Mutations in a nanobody designed against nicotinate-nucleotide adenylyltransferase

The target was nicotinate-nucleotide adenylyltransferase from Aliagarivorans.

Target sequence: MQLIFGGSFDPIHQGHIQSALALLAHLNASSVSFIPNALSPLKQRQSLSPESRRALLELSLAPYPALSLDWREVQRGGSSYTVDTLRQLRREQPQQSLVFVMGQDSFNQLRRWREWQQLTDYAHLLVMARPGYQPDYPEPLAQWLAPRKVEQADSLRDSEAGKVYFCQLPPYPVSSTELREACAAGNWQWASDYLSAEVVNYIQQQGLYQGSA

Starting nanobody, numbered sequentially rather than by an antibody scheme: EVQLQASGGGLVQAGGSLRLSCAASGRTFSFYNMAWFRQAPGKEREFVTAIRSYDGSTSYTDSVKGRFTISRDNAKNTVYLEMNSLKPEDTAVYYCATGFPFFGPPSRYEKFVNYWGQGTQVTVSS

Structure prediction before any mutation:
Amino acid sequence: MQLIFGGSFDPIHQGHIQSALALLAHLNASSVSFIPNALSPLKQRQSLSPESRRALLELSLAPYPALSLDWREVQRGGSSYTVDTLRQLRREQPQQSLVFVMGQDSFNQLRRWREWQQLTDYAHLLVMARPGYQPDYPEPLAQWLAPRKVEQADSLRDSEAGKVYFCQLPPYPVSSTELREACAAGNWQWASDYLSAEVVNYIQQQGLYQGSA
Amino acid sequence: EVQLQASGGGLVQAGGSLRLSCAASGRTFSFYNMAWFRQAPGKEREFVTAIRSYDGSTSYTDSVKGRFTISRDNAKNTVYLEMNSLKPEDTAVYYCATGFPFFGPPSRYEKFVNYWGQGTQVTVSS
Repeated sequence: MQLIFGGSFDPIHQGHIQSALALLAHLNASSVSFIPNALSPLKQRQSLSPESRRALLELSLAPYPALSLDWREVQRGGSSYTVDTLRQLRREQPQQSLVFVMGQDSFNQLRRWREWQQLTDYAHLLVMARPGYQPDYPEPLAQWLAPRKVEQADSLRDSEAGKVYFCQLPPYPVSSTELREACAAGNWQWASDYLSAEVVNYIQQQGLYQGSA
Repeated sequence: EVQLQASGGGLVQAGGSLRLSCAASGRTFSFYNMAWFRQAPGKEREFVTAIRSYDGSTSYTDSVKGRFTISRDNAKNTVYLEMNSLKPEDTAVYYCATGFPFFGPPSRYEKFVNYWGQGTQVTVSS
């Protein structure tokens, strides 16, 4: 079983890392691949260079052998669609149980994702749900979800794809947006609550996020 | 939602022992970091010890290492604090807490707490 974390990771922080480690243990999975998306042209103007993004991810993941970086979405270029990434991973690993990890807010918007109904043809979905949060999903999402939803993590081991599992995790007290704002304001003591010393030092030495107002 | 019920406090002589319990309820207890904090009279609340639920790893503040032991019974959803060789300096209200795994210096750990239990008084007489 391999877990897949998608997202911007701008920056990656301890919330991402500790959630990945917790899920690795809970699912008794082999590894976690972090697969950063390719940023839109507008977001690229507002974000780090690809080199700086990669460096921060590598520094952040280096202490954790079970966590790895997969740069394919950035290397592929163009629009970053999760269905294309999962299809590629399935072709490379026809027999592997693949679990795509996503947040509750992303799942609430799943219908906006390209070919969202076919995602489970290539992987399981794991939704990091908020404790006590139980929304009524609108159609057609509710109808699509019902036959795919499983209540036990062990059900994800029985097949390579096709299931949706909701897993409740404690809220992490910071977002990447707040961290970018803290770096821009020079609030390094606050940023060091959520980023390692090596990551904070790299951000400072390279002047990352500091030109923003 | 998580509810925490702490018990086991009381009055004890220096060199004595106490066992605190914290019973947790809720749907996500298996992912939570469980911790004990304490607040002595006139002082800020401070970190004492934590156990990470997903791998059982433990951490302790220096002043309690070798004297205090945190443990967890997953079947009962209960965390214990065994306090041995108690000193008057251990006198405090002890709080059970749960939240995200801690990162950075202990002075910042409260930022990762999602829920606090009631305090239980521990008084160590000289």

All structures and outcomes described here were computed, and none was measured.

Step 1. The CDR3 mutations F112S and N114F came out far behind the starting design in the prediction. Binder Phe112 had rested against target Tyr172, Pro173 and Tyr194, and binder Asn114 had hydrogen-bonded to the backbone of target Pro171. The variant could not be placed reliably. Serine lacks the ring and phenylalanine cannot make that bond, so either loss may have mattered.

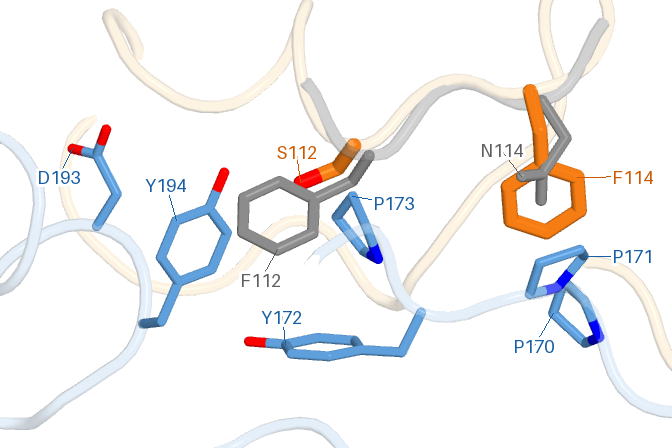
F112S and N114F overlaid on the earlier pose near target Pro171, Tyr172 and Tyr194, with old side chains gray, new ones orange and target residues blue. These views use one predicted model apiece and draw its polar contacts as dashes; some don't hold up in repeat predictions, and the text doesn't count them.

Step 2. With Y54R in CDR2, the design fell far behind the start. Binder Tyr54 had lain along a target helix, touching Leu21 and Ala22 and hydrogen-bonding to Gln18. No dependable pose emerged with arginine, whose flexible, charged side chain probably suited this largely nonpolar patch poorly.

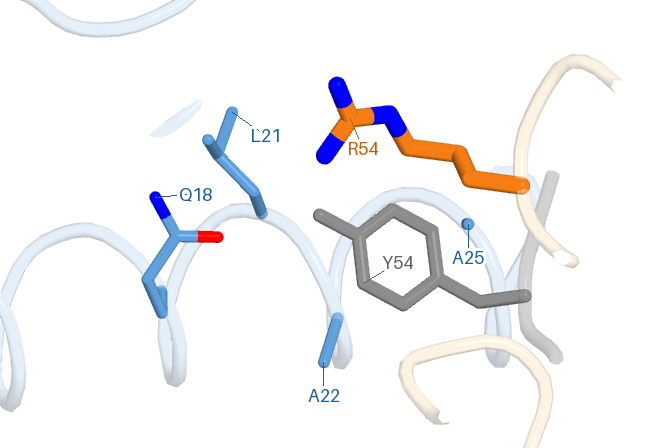
Y54R beside target Gln18, Leu21, Ala22 and Ala25.

Step 3. R52S, also in CDR2, finished far behind in the prediction. Binder Arg52 had only grazed target Gln18, yet the serine variant had no convincing placement. So faint a contact did not explain the result, although a role in supporting the binder's own loops was possible.

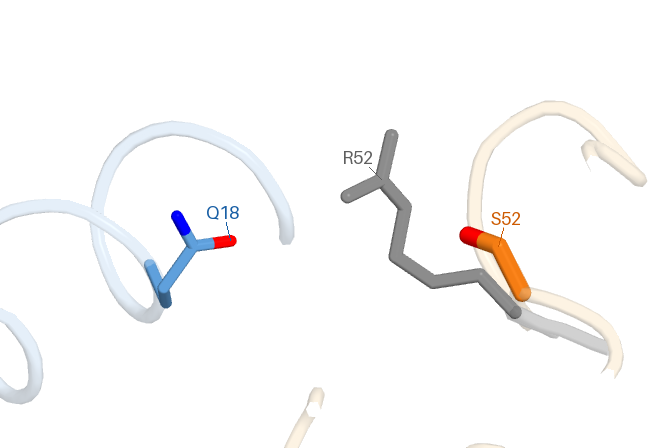
R52S overlaid on the earlier pose beside target Gln18.

Step 4. The CDR1 mutation Y32F came out about level with the start and was not kept. Either ring lay against target Pro170, suggesting that the hydroxyl added little. Elsewhere, binder Lys111 gained packing against target Asp193 without evident benefit.

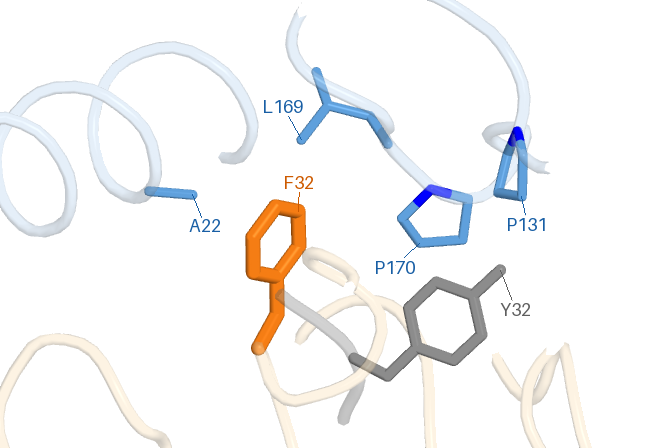
Y32F near target Pro131, Leu169 and Pro170.

Step 5. F31I in CDR1 left the prediction essentially unchanged, and the starting design was retained. Binder Phe31 had contacted target Ala22 and His26 on the helix, along with Cys167 and Leu169. Isoleucine reached only His26 and Leu169, so a smaller hydrophobic side chain apparently sufficed.

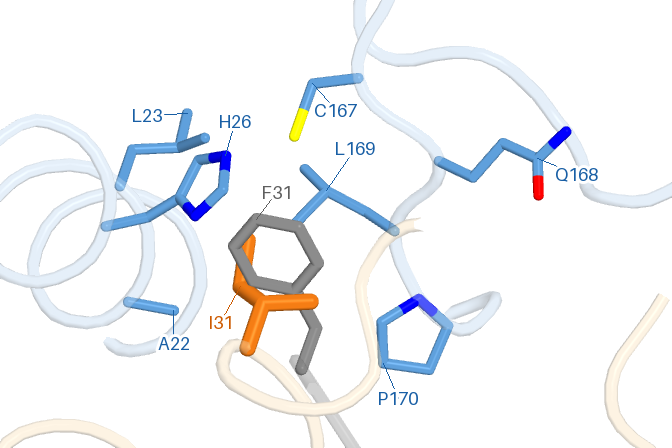
F31I among target Ala22, His26, Cys167 and Leu169.

Step 6. The prediction put F100Y, in CDR3, behind the start. Binder Phe100 had sat between the target's helical Gly15, Gln18 and Ser19 and its loop residues Pro170 and Tyr172. Tyrosine added a hydrogen bond to the Pro170 backbone but lost Gly15 and Ser19. Accommodating the hydroxyl may have cost more than the bond returned.

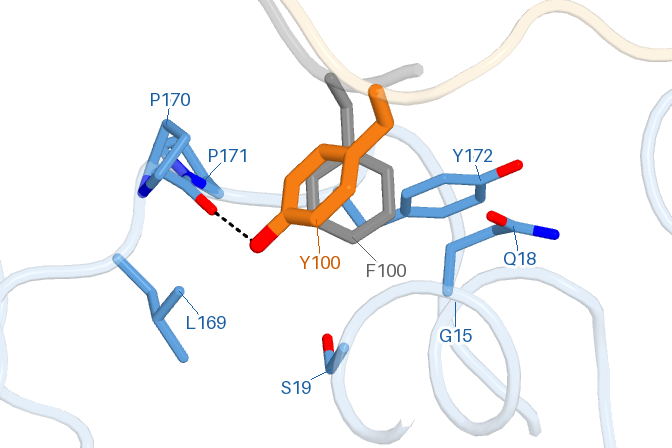
F100Y with target Gly15, Gln18, Ser19, Pro170 and Tyr172.

Step 7. Y32D in CDR1 and F103N in CDR3 together came out far behind. Binder Tyr32 had covered target Pro170, while binder Phe103 had met target Gln14 and the stretch from Asp193 to Ser196. The variant's position was uncertain. Small polar side chains presumably could not replace the packing of those rings, but the two effects were not separable.

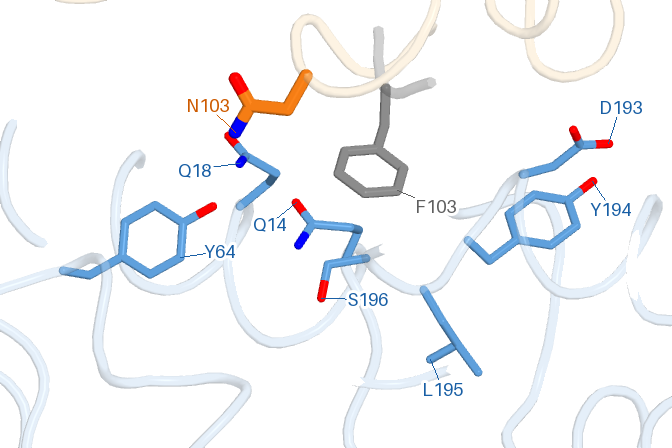
F103N overlaid on the earlier pose near target Gln14, Asp193, Tyr194 and Ser196.

Step 8. Combining F100Y with N114D in CDR3 left the design behind the start. Binder Tyr100 retained packing only with target Gln18 and Tyr172. Binder Asp114, lacking asparagine's amide donor, lost the bond to target Pro171. Binder Phe112 also parted from target Tyr172 and Pro173, although binder Arg108 gained a hydrogen bond to target Ser192. Since F100Y alone had also trailed, any added cost of N114D was unclear.

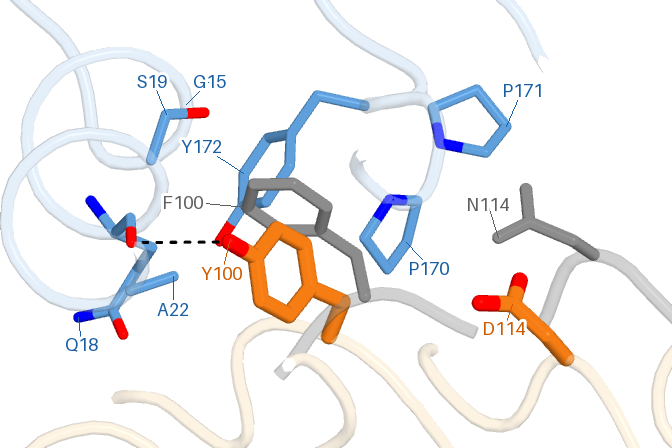
F100Y and N114D near target Gln18, Pro170, Pro171 and Tyr172.

Step 9. R27K in CDR1 with F103W in CDR3 came out ahead in the prediction, and both were carried forward in the best design so far. Binder Trp103 kept the phenylalanine's contacts, reached target Gln18 and hydrogen-bonded to the backbone of target Asp193, against which binder Lys111 also gained packing. Binder Arg27 had merely brushed target Gln134 and Gln168, and lysine made no lasting contact. The larger indole ring and its NH donor were the likelier cause, though the mutations were not tested separately.

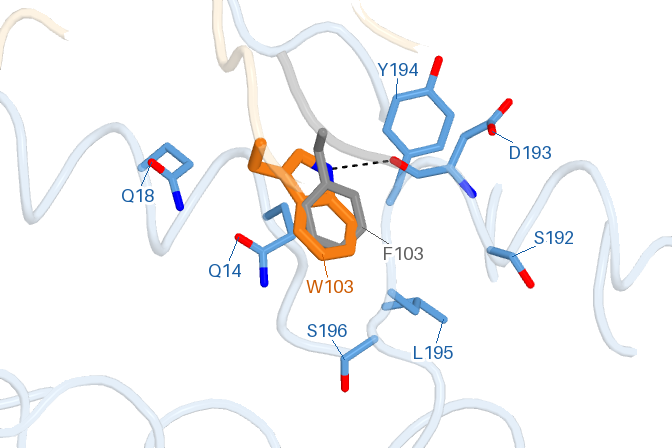
F103W with target Gln14, Gln18, Asp193 and Tyr194.

Step 10. Y54H in CDR2 plus K111N in CDR3 landed far behind the best design so far. Binder His54 still touched target Leu21, as tyrosine had, and added Ala22. Binder Lys111 had formed a salt bridge with target Asp193, which the short, neutral asparagine scarcely reached. Binder Arg108 also lost its bond to the backbone of target Ser192. The missing charge pair was a plausible cause, but a cost from histidine could not be excluded.

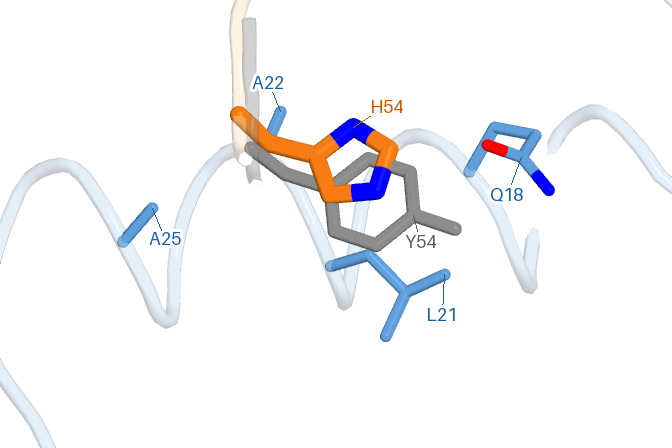
Y54H beside target Gln18, Leu21 and Ala22.

Step 11. Y32F, now made in the best design so far, finished roughly even with it and was not adopted. Binder Phe32 kept target Pro170 and added Pro131. Meanwhile, binder Tyr54 gained target Ala25, and binder Pro101 lost target Gln18. The hydroxyl again appeared dispensable.

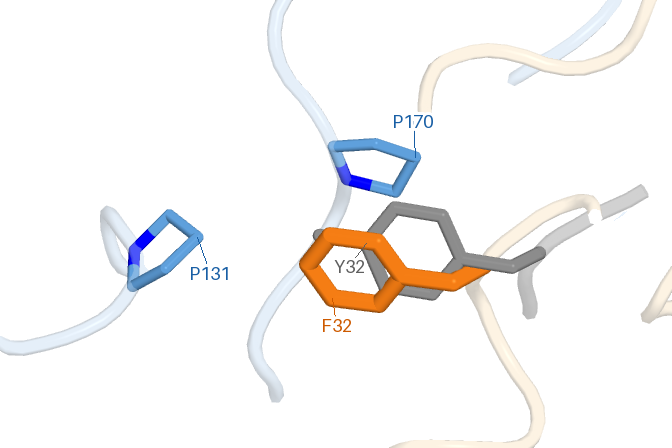
Y32F beside target Pro131 and Pro170.

Step 12. P101L in CDR3 came out far ahead in the prediction and joined R27K and F103W in the best design so far. Binder Pro101 had touched only target Gln18, whereas leucine also reached Tyr172 and Tyr194. Binder Phe112 gained contact with target Asp193 as well. The longer hydrophobic side chain probably filled space against the target's tyrosine rings, and releasing proline's backbone constraint may also have helped.

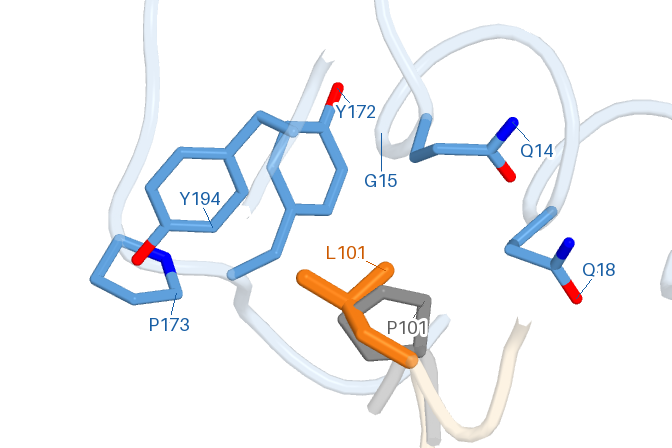
P101L among target Gln18, Tyr172 and Tyr194.

Step 13. The CDR3 pair R108S and F112N dropped far behind the best design so far. Binder Arg108 had hydrogen-bonded to the backbone of target Ser192 and Asp193, while serine simply touched Asp193. Binder Asn112 traded phenylalanine's packing against target Asp193 and Tyr194 for a hydrogen bond to Tyr194. Binder Trp103 exchanged its bond to target Asp193 for one to Tyr64, and binder Asn114 bonded to the backbone of target Pro171. The new polar contacts apparently did not compensate for the losses.

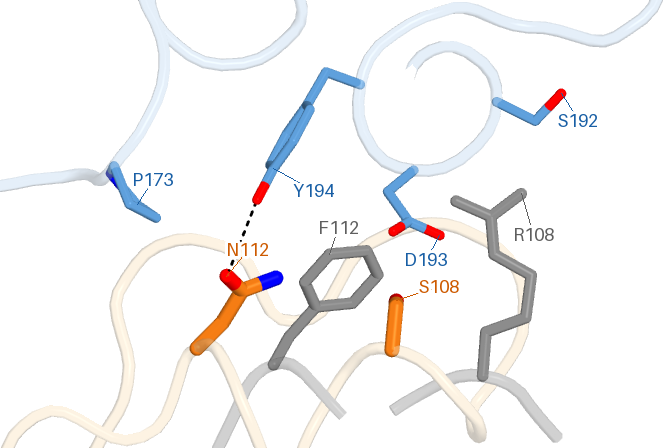
R108S and F112N near target Ser192, Asp193 and Tyr194.

Step 14. F31T in CDR1 put the design far behind in the prediction. Binder Thr31 kept target Ala22, His26 and Leu169 but lost Cys167 and Pro170, while binder Ser30 gained a hydrogen bond to target His26. Isoleucine had also shed contacts, without penalty in the starting design, so threonine's polarity and still smaller size may have been the difficulty.

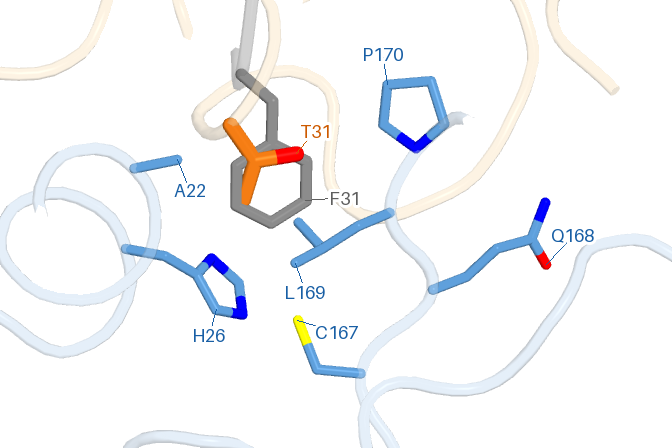
F31T among target Ala22, His26, Cys167, Leu169 and Pro170.

Step 15. F100Y with the reversion W103F, both in CDR3, came out behind the best design so far. Binder Tyr100 hydrogen-bonded to the backbone of target Pro170 and Tyr172, and its packing shifted from Tyr172 to Leu169. Binder Phe103 lost target Leu195, Ser196 and the bond to Asp193. Binder Phe31 and Leu101 lost target Pro170 and Tyr194 respectively, while binder Ser30 and Arg108 gained contacts with target His26 and Ser192. Steps 6 and 9 suggested that both mutations could have contributed.

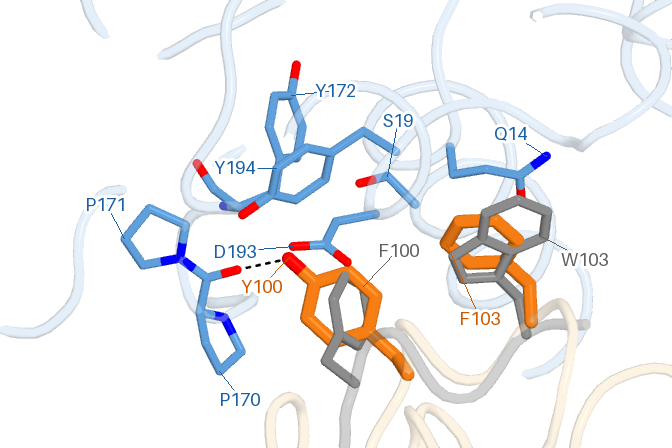
F100Y and W103F with target Gln14, Pro170, Tyr172 and Asp193.

Step 16. The prediction placed Y54R in CDR2 with F112P in CDR3 far behind. Binder Tyr54 had leaned on target Leu21, and binder Phe112 on target Asp193 and Tyr194. No trustworthy complex was obtained for the variant. Y54R alone had caused a large setback in step 2, so the effect of proline remained unknown.

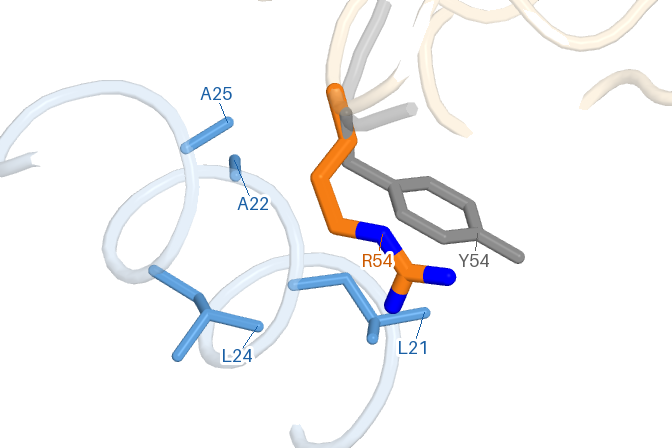
Y54R overlaid on the earlier pose near target Leu21, Ala22 and Ala25.

Step 17. W103L in CDR3 ended behind the best design so far. Binder Leu103 touched target Gln14, Gln18 and Tyr194, but gave up Leu195, Ser196 and all contact with Asp193. Binder Phe100 also lost target Ser19, and binder Arg108 its bond to target Ser192. Hydrophobicity alone seemed unable to replace tryptophan's broad ring and hydrogen-bond donor.

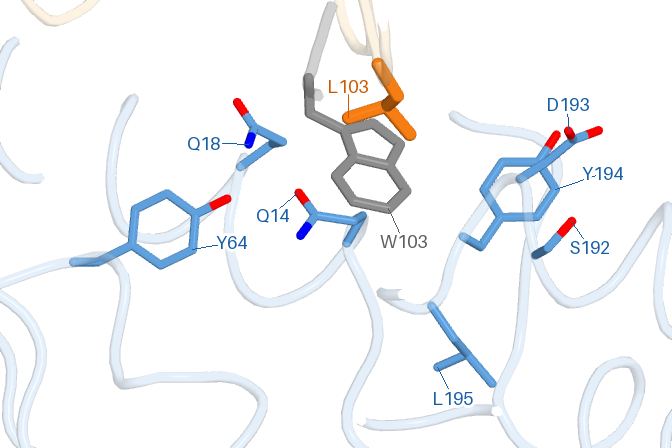
W103L with target Gln14, Gln18, Asp193, Tyr194 and Leu195.

The best design overall was that of step 12, carrying R27K, P101L and F103W. It came out far ahead of the start in the prediction, with a confidently modelled interface.

Final sequence: EVQLQASGGGLVQAGGSLRLSCAASGKTFSFYNMAWFRQAPGKEREFVTAIRSYDGSTSYTDSVKGRFTISRDNAKNTVYLEMNSLKPEDTAVYYCATGFLFWGPPSRYEKFVNYWGQGTQVTVSS

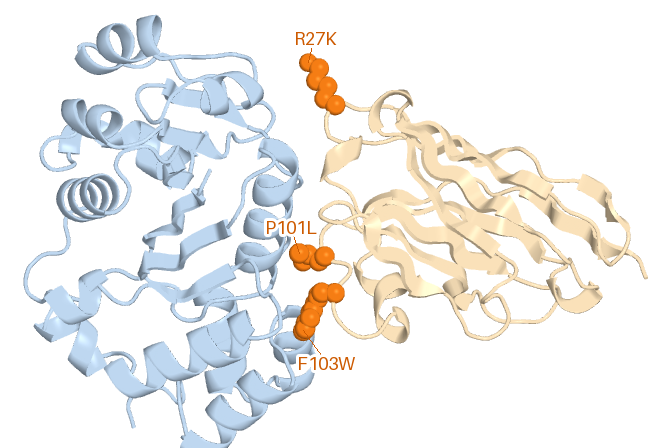
The final complex, with the target pale blue, the binder pale orange and the side chains of R27K, P101L and F103W as orange spheres.

The predictions favored a hydrophobic CDR3 set between the target's Gln14 to Ala22 helical stretch, its Pro170 to Tyr172 loop and the region around its Tyr194. In the binder, this meant phenylalanine at 100, leucine at 101 and tryptophan at 103, the last bonding to the target backbone. They also favored keeping binder Arg108, Lys111 and Phe112, which placed long cationic side chains and a ring around target Asp193, although these were changed only in paired mutations. Outside CDR3, they favored a sizeable hydrophobic residue at binder position 31, either tyrosine or phenylalanine at 32, tyrosine at 54 and, despite its scant contact, arginine at 52. They disfavored a hydroxyl on the ring at 100, threonine at 31, arginine at 54 and, more broadly, replacing interface rings with small polar side chains, even when new hydrogen bonds appeared.